Changing a minibinder against a DUF1232 domain-containing protein

The target was a DUF1232 domain-containing protein from a Marinimicrobia bacterium.

Target sequence: MDKQPEEYKLTAADIQRTEKQITEMDLTREQSILAELPLKLDELLKSSDMDNFTIELINNVSKLYNVIMSLPALHDDLKRRILYALDYFVDKDDEIPDEIPEFGYLDDLVIVRYVVDQILMENAELFQA

Starting minibinder: SSEEIFEFNKTLFELLEDKLEKNGLFEDPRIRKLYDEAKEALKELEEAPPEEVFIKAIIFQQVFIDLLRAIAQ

Co-folded model of the target and the binder:
């Protein structure tokens, strides 16, 4: 891999597609998505090498879980963003964004980081309690 | 709910605990210190009143990630 994981970003077209998919996220899937998180995290933790990009992914997923489970009055738009990212993380069949290599969990990292960064830009207080 | 948040973080802790045991890392003083801190933070999360659950979960998750980074070295 010629770039560092933090250098990969969504293209403008990928952002537009992602934002459309976020608005279409079905909130009734919350419990099923959250129930899969421990299983997927177990899979990551059992992998042979714990590198920086895997640790960043675990960190971001844990932050999103903390927000959605701790703050019951979340606006539906924010809830859709969080659930979209978590669903992408647990789902093996999601399409990989353009120009993101099919390498381990890199597409998961890029999608989840995009969501976390957007939330931080608009809602920094939610992550600082 | 507060119980669900605790159970999620407890599961993460137990998975990491298993990894530490299997790799013989409890003998490393730096790992042991972070493990003890994570265990204490998890206990504080379990005992937290509802208004403190969010911040206690963040504190636990920060120590958990620090422990992961220490293992990766």

All structures here were modeled, so every effect on binding is a prediction, not a measurement.

The first candidate combined I5F, F8W, K19R and I65E, and predicted affinity fell sharply. In the binder's first helix, Trp8 gave up Phe8's contact with target Leu37, Phe5 shifted off target Ser70, and Arg19 added a hydrogen bond to the target backbone. In the third helix, Glu65 hydrogen-bonded to target Asn59 but abandoned target Ile55 and Ile58. A charge beside that hydrophobic patch may have been costly, though the changes were not tested separately.

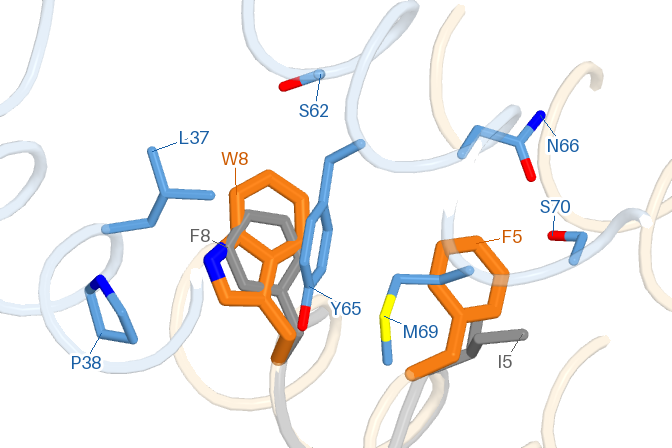
F8W and I5F near target Leu37, Pro38, Tyr65 and Met69, with old side chains gray, new ones orange and target residues blue. Only one of the repeated predictions is pictured each time, with dashes for its possible hydrogen bonds; the text follows the consensus of the predictions, so the two can differ.

F8D, L15A, I58F and Q61H together were disfavored by the calculation. Binder Phe8 had rested against target Leu37, Pro38, Leu41 and Tyr65; Asp8 hydrogen-bonded to the tyrosine but lost both leucines. Ala15 left target Asp42, and Phe58 left target Ala129. New hydrogen bonds from His61 to target Asn59 apparently could not offset the lost packing.

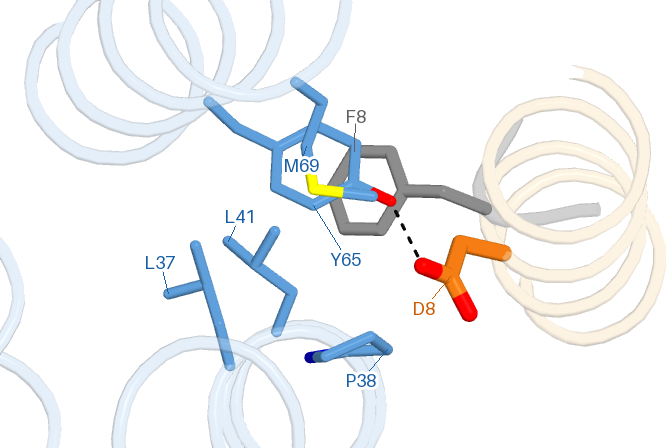
F8D beside target Leu37, Pro38, Leu41 and Tyr65.

With I65M alone, predicted binding was weaker. The methionine still met target Ile58 and Asn59 but no longer target Ile55. Both side chains are hydrophobic, so shape or methionine's greater flexibility may explain the difference.

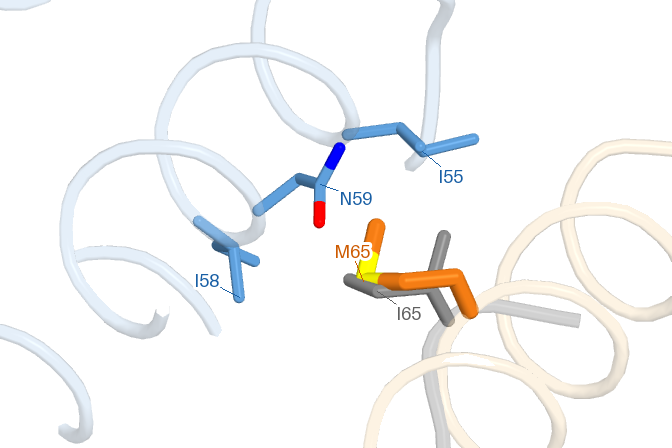
I65M with target Ile55, Ile58 and Asn59.

A candidate carrying F8Q, F54P, Q61D and I65L was strongly disfavored. It yielded no reliable model of the complex, so its contacts could not be read. Removing two interface aromatic rings and putting proline in a helix were both plausible liabilities.

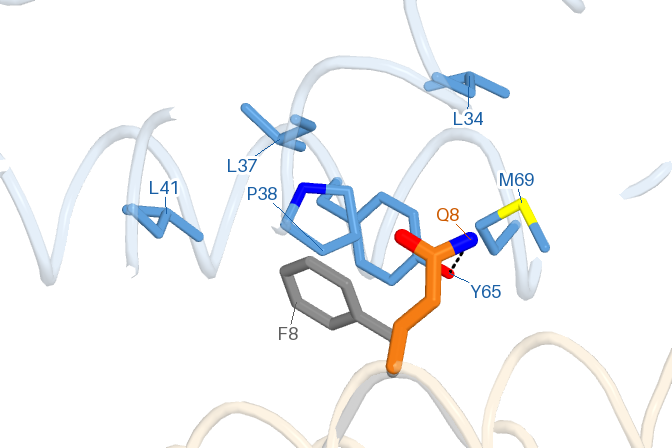
F8Q near target Leu37, Pro38, Leu41 and Tyr65.

Predicted affinity decreased with L15Q, F54L, L68F and A72G. Gln15 hydrogen-bonded to target Asp42 and Phe68 spread onto target Leu45 and Thr54. However, Leu54 lost target Val67 and Leu126, and Gly72 only grazed target Met50, on which alanine had rested. Glycine also tends to destabilize helices, but no single change could be blamed.

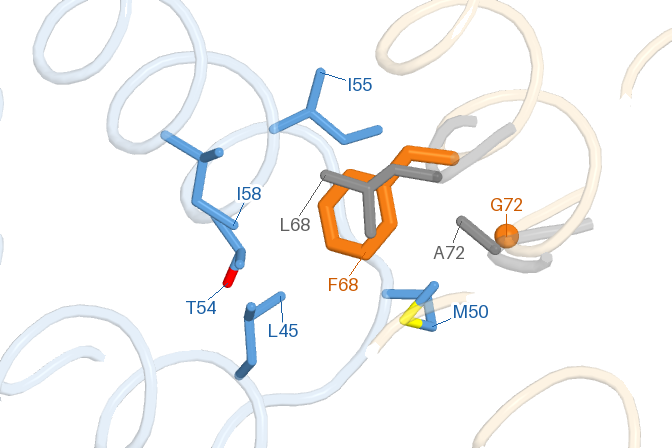
L68F and A72G around target Leu45, Met50, Thr54, Ile55 and Ile58.

Q61M weakened predicted binding. In the binder's third helix, Gln61 had hydrogen-bonded to the backbone of target Ser62, whereas methionine merely lay against that residue. Binder Phe8 and Ile65 also lost some packing. The position seemed to suit a side chain capable of hydrogen bonding.

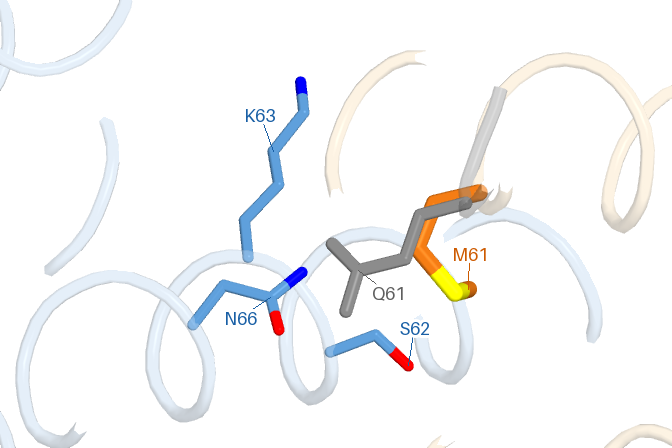
Q61M beside target Ser62, Lys63 and Asn66.

F54E left predicted affinity essentially unchanged. Phe54, in the third helix, had touched target Asn66, Val67, Ser70 and Leu126, while glutamate kept only Ser70. That so much contact was dispensable suggested that phenylalanine gained little from this partly polar site. The starting sequence remained the working design.

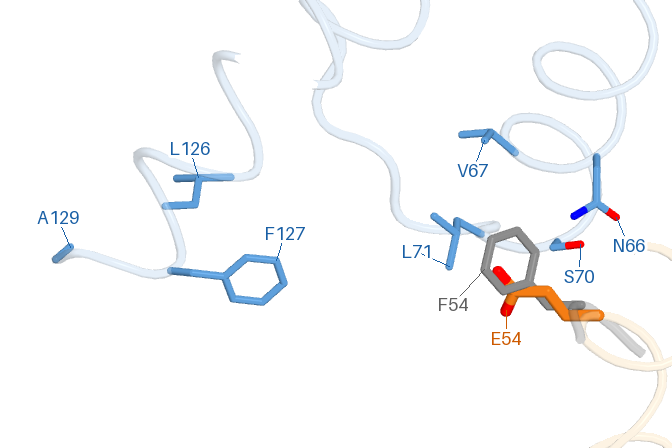
F54E near target Asn66, Val67, Ser70 and Leu126.

The calculation favored F54H. Histidine packed against target Val67, Ser70 and Leu71 and formed hydrogen bonds to target Asn66, Ser70 and the backbone of Leu126. Binder Ile58 also reached target Phe127 and Gln128. A ring with polar nitrogens probably suited this mixed surface because it could both pack and hydrogen-bond. This candidate became the working design.

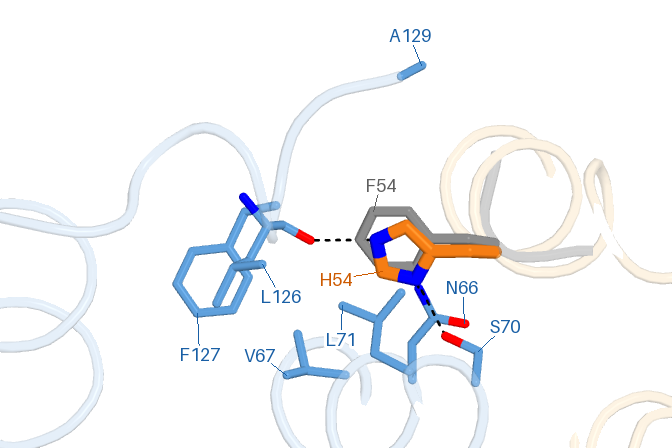
F54H among target Asn66, Val67, Ser70, Leu71 and Leu126.

Adding L15A, I55K, I58V and Q61N increased predicted affinity. In the first helix, Ala15 kept target Asp42 and Leu45 and gained Lys46, while binder Leu12 gained target Leu45. In the third, Lys55 retained target Ala129, Val58 held target Gln128 and Ala129 but released Phe127, and Asn61 moved its hydrogen bond from target Ser62 to Asn59. Smaller side chains may have let the helices settle differently, although L15A had also appeared in a disfavored combination. All four changes were carried into the working design, with none individually credited.

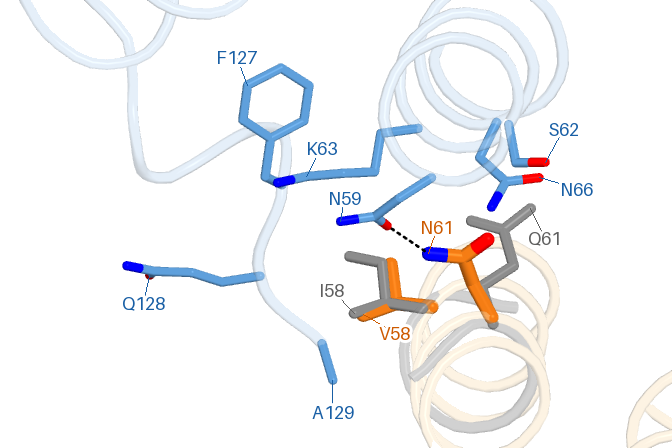
I58V and Q61N with target Asn59, Ser62, Phe127, Gln128 and Ala129.

N23E made no appreciable difference to predicted binding and was not kept. Neither side chain at this first-helix position touched the target consistently, and small losses of packing at binder Ala15 and Lys19 carried no evident penalty.

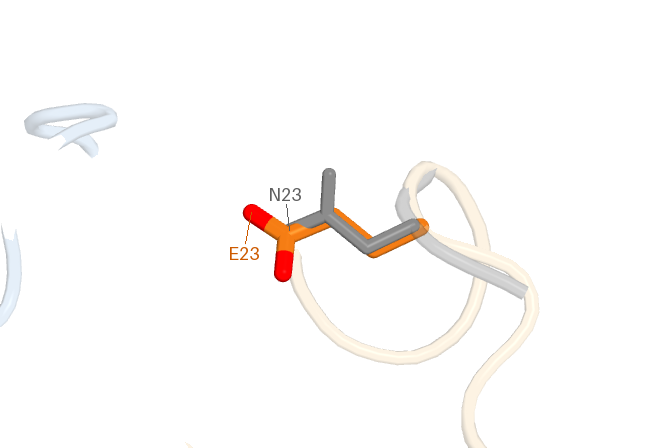
N23E, with no target residue close enough to be shown.

Predicted affinity also held steady with I71V. Binder Ile71, late in the third helix, had touched target Met50, and the shorter valine fell out of reach. That contact appeared to contribute little, and the working design kept isoleucine.

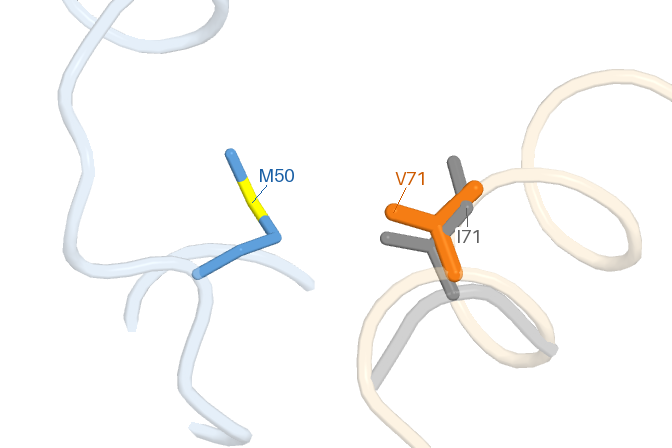
I71V near target Met50.

F8Y was neither favored nor disfavored. Tyrosine preserved the ring's packing against target Leu37, Pro38, Leu41 and Tyr65 and added a hydrogen bond to target Ser62. That bond may only have repaid the cost of taking the hydroxyl out of water. Phe8 stayed.

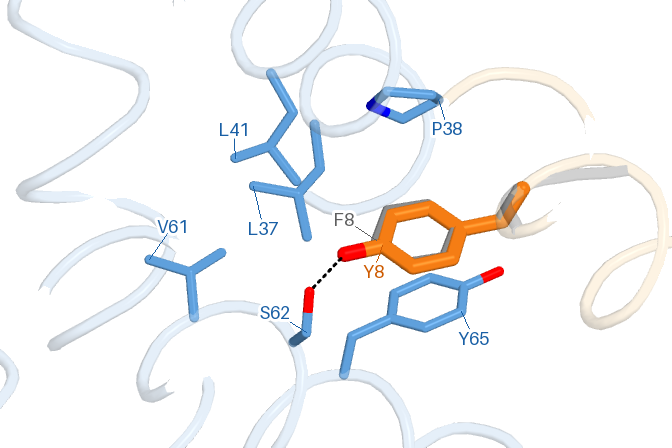
F8Y among target Leu37, Pro38, Leu41, Ser62 and Tyr65.

The combination of E4K, I5T, N61E and I65F left predicted binding about the same. Lys4 lost a hydrogen bond to target Tyr65, and Thr5 lost target Met69. Meanwhile, Glu61 exchanged target Asn59 for a salt bridge to Lys63 and a hydrogen bond to Asn66, and Phe65 kept target Ile58 and Asn59 while adding Ser62. Gains and losses may have canceled, and none of these changes was adopted.

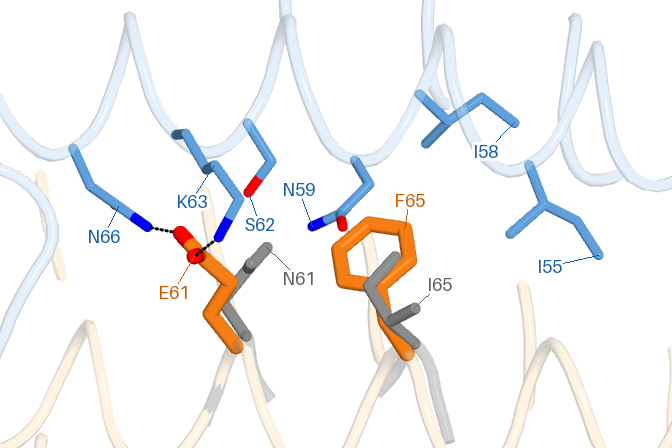
N61E and I65F near target Ile58, Asn59, Ser62, Lys63 and Asn66.

The calculation was indifferent to V63T. Neither valine nor the similarly shaped threonine made lasting target contact from this third-helix position, and the working design stood.

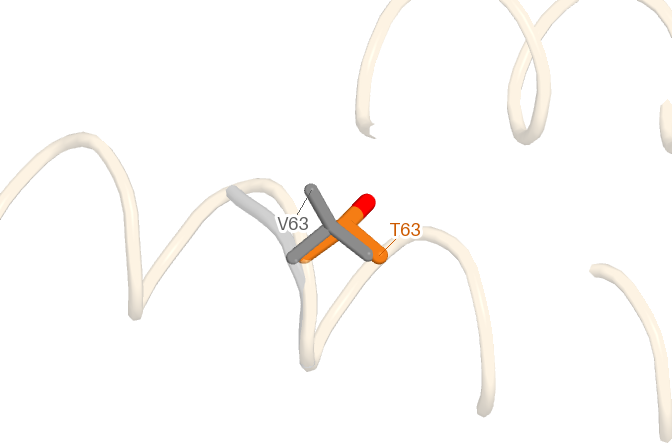
V63T, with no target residue within drawing distance.

Restoring isoleucine with V58I had no clear effect on predicted affinity. The longer side chain regained target Phe127, while binder His54 gained target Val67 but lost a hydrogen bond to the backbone of target Gln128. Valine was retained, though it was probably not the source of the earlier combined gain.

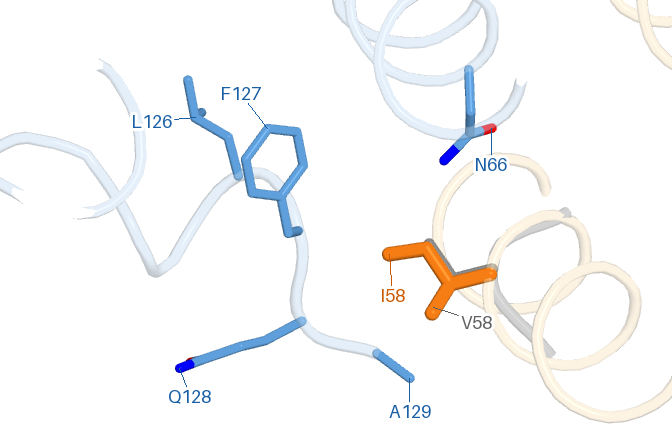
V58I beside target Phe127, Gln128 and Ala129.

Predicted binding was weaker with L12F. In the first helix, Leu12 had bridged target Leu41 and Leu45, but phenylalanine touched only Leu41. Binder Phe8 also lost target Leu37, and Ala15 lost target Asp42, suggesting that the bulkier ring disturbed how the helix sat.

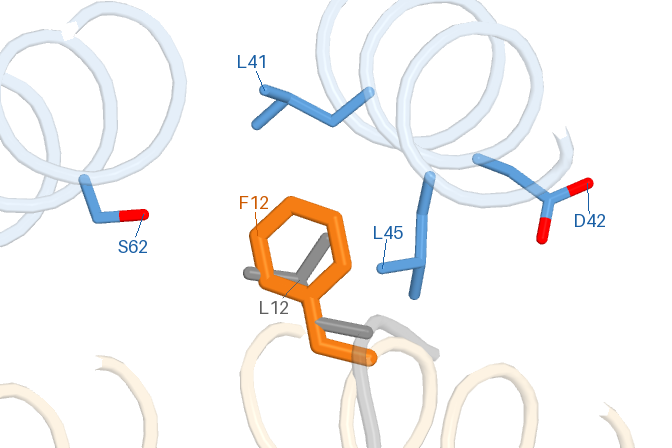
L12F near target Leu41, Asp42 and Leu45.

D18T did not noticeably shift predicted affinity and was left out. Binder Asp18, in the first helix, had only brushed target Lys46, so little was sacrificed when threonine made no persistent contact.

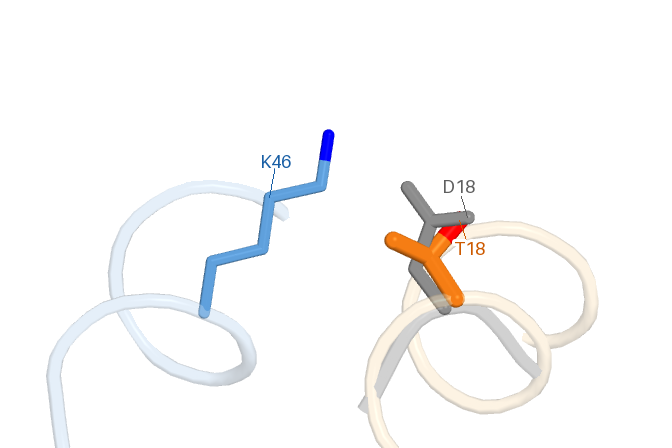
D18T near target Lys46.

With F8V, A15K, A57R and I65L, predicted affinity decreased steeply. The complex could not be modeled with confidence, leaving no contacts to explain the result. Valine removed the ring facing target Leu37 and Leu41, and long, positively charged side chains replaced two alanines near the interface; either could have contributed.

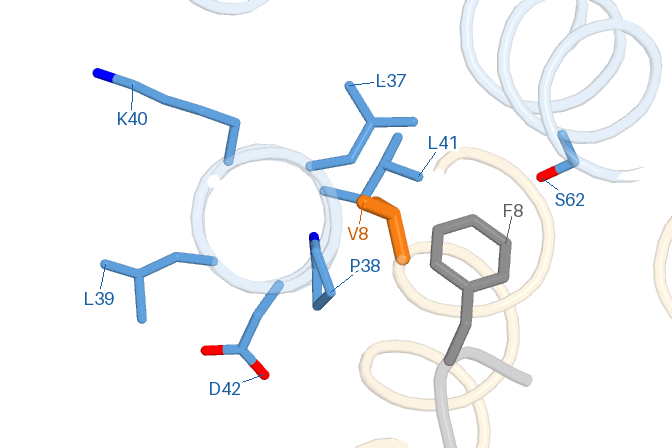
F8V, laid onto the earlier design's pose, near target Leu37, Pro38 and Leu41.

The best design overall carried L15A, F54H, I55K, I58V and Q61N. Its predicted binding was much stronger than that of the starting minibinder, and its interface was modeled with confidence.

Final minibinder: SSEEIFEFNKTLFEALEDKLEKNGLFEDPRIRKLYDEAKEALKELEEAPPEEVHKKAVIFNQVFIDLLRAIAQ

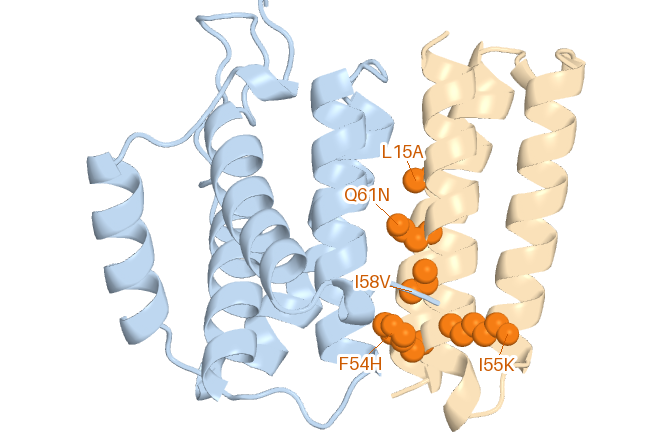
The whole final complex, with the target pale blue, the binder pale orange and side chains that differ from the start as orange spheres.

Against this target, the predictions favored hydrophobic packing joined to well-placed polar groups. On the binder's first helix, they supported phenylalanine or tyrosine at position 8 against target Leu37, Pro38, Leu41 and Tyr65, and leucine at 12 across target Leu41 and Leu45. Alanine sufficed at 15, with Lys19 bonding to the nearby target backbone. On the third helix, they favored histidine at 54 near target Ser70 and Leu126, a hydrogen-bonding residue at 61, and isoleucine at 65 against target Ile58. Valine or isoleucine served at 58, while Leu68 and Ala72 covered target Met50.

The predictions argued against phenylalanine at binder position 12 and methionine at 61 or 65. Every candidate with something other than phenylalanine or tyrosine at 8 was also disfavored, although always alongside other changes. The changes tried at peripheral binder positions 18, 23, 63 and 71 offered no predicted gain.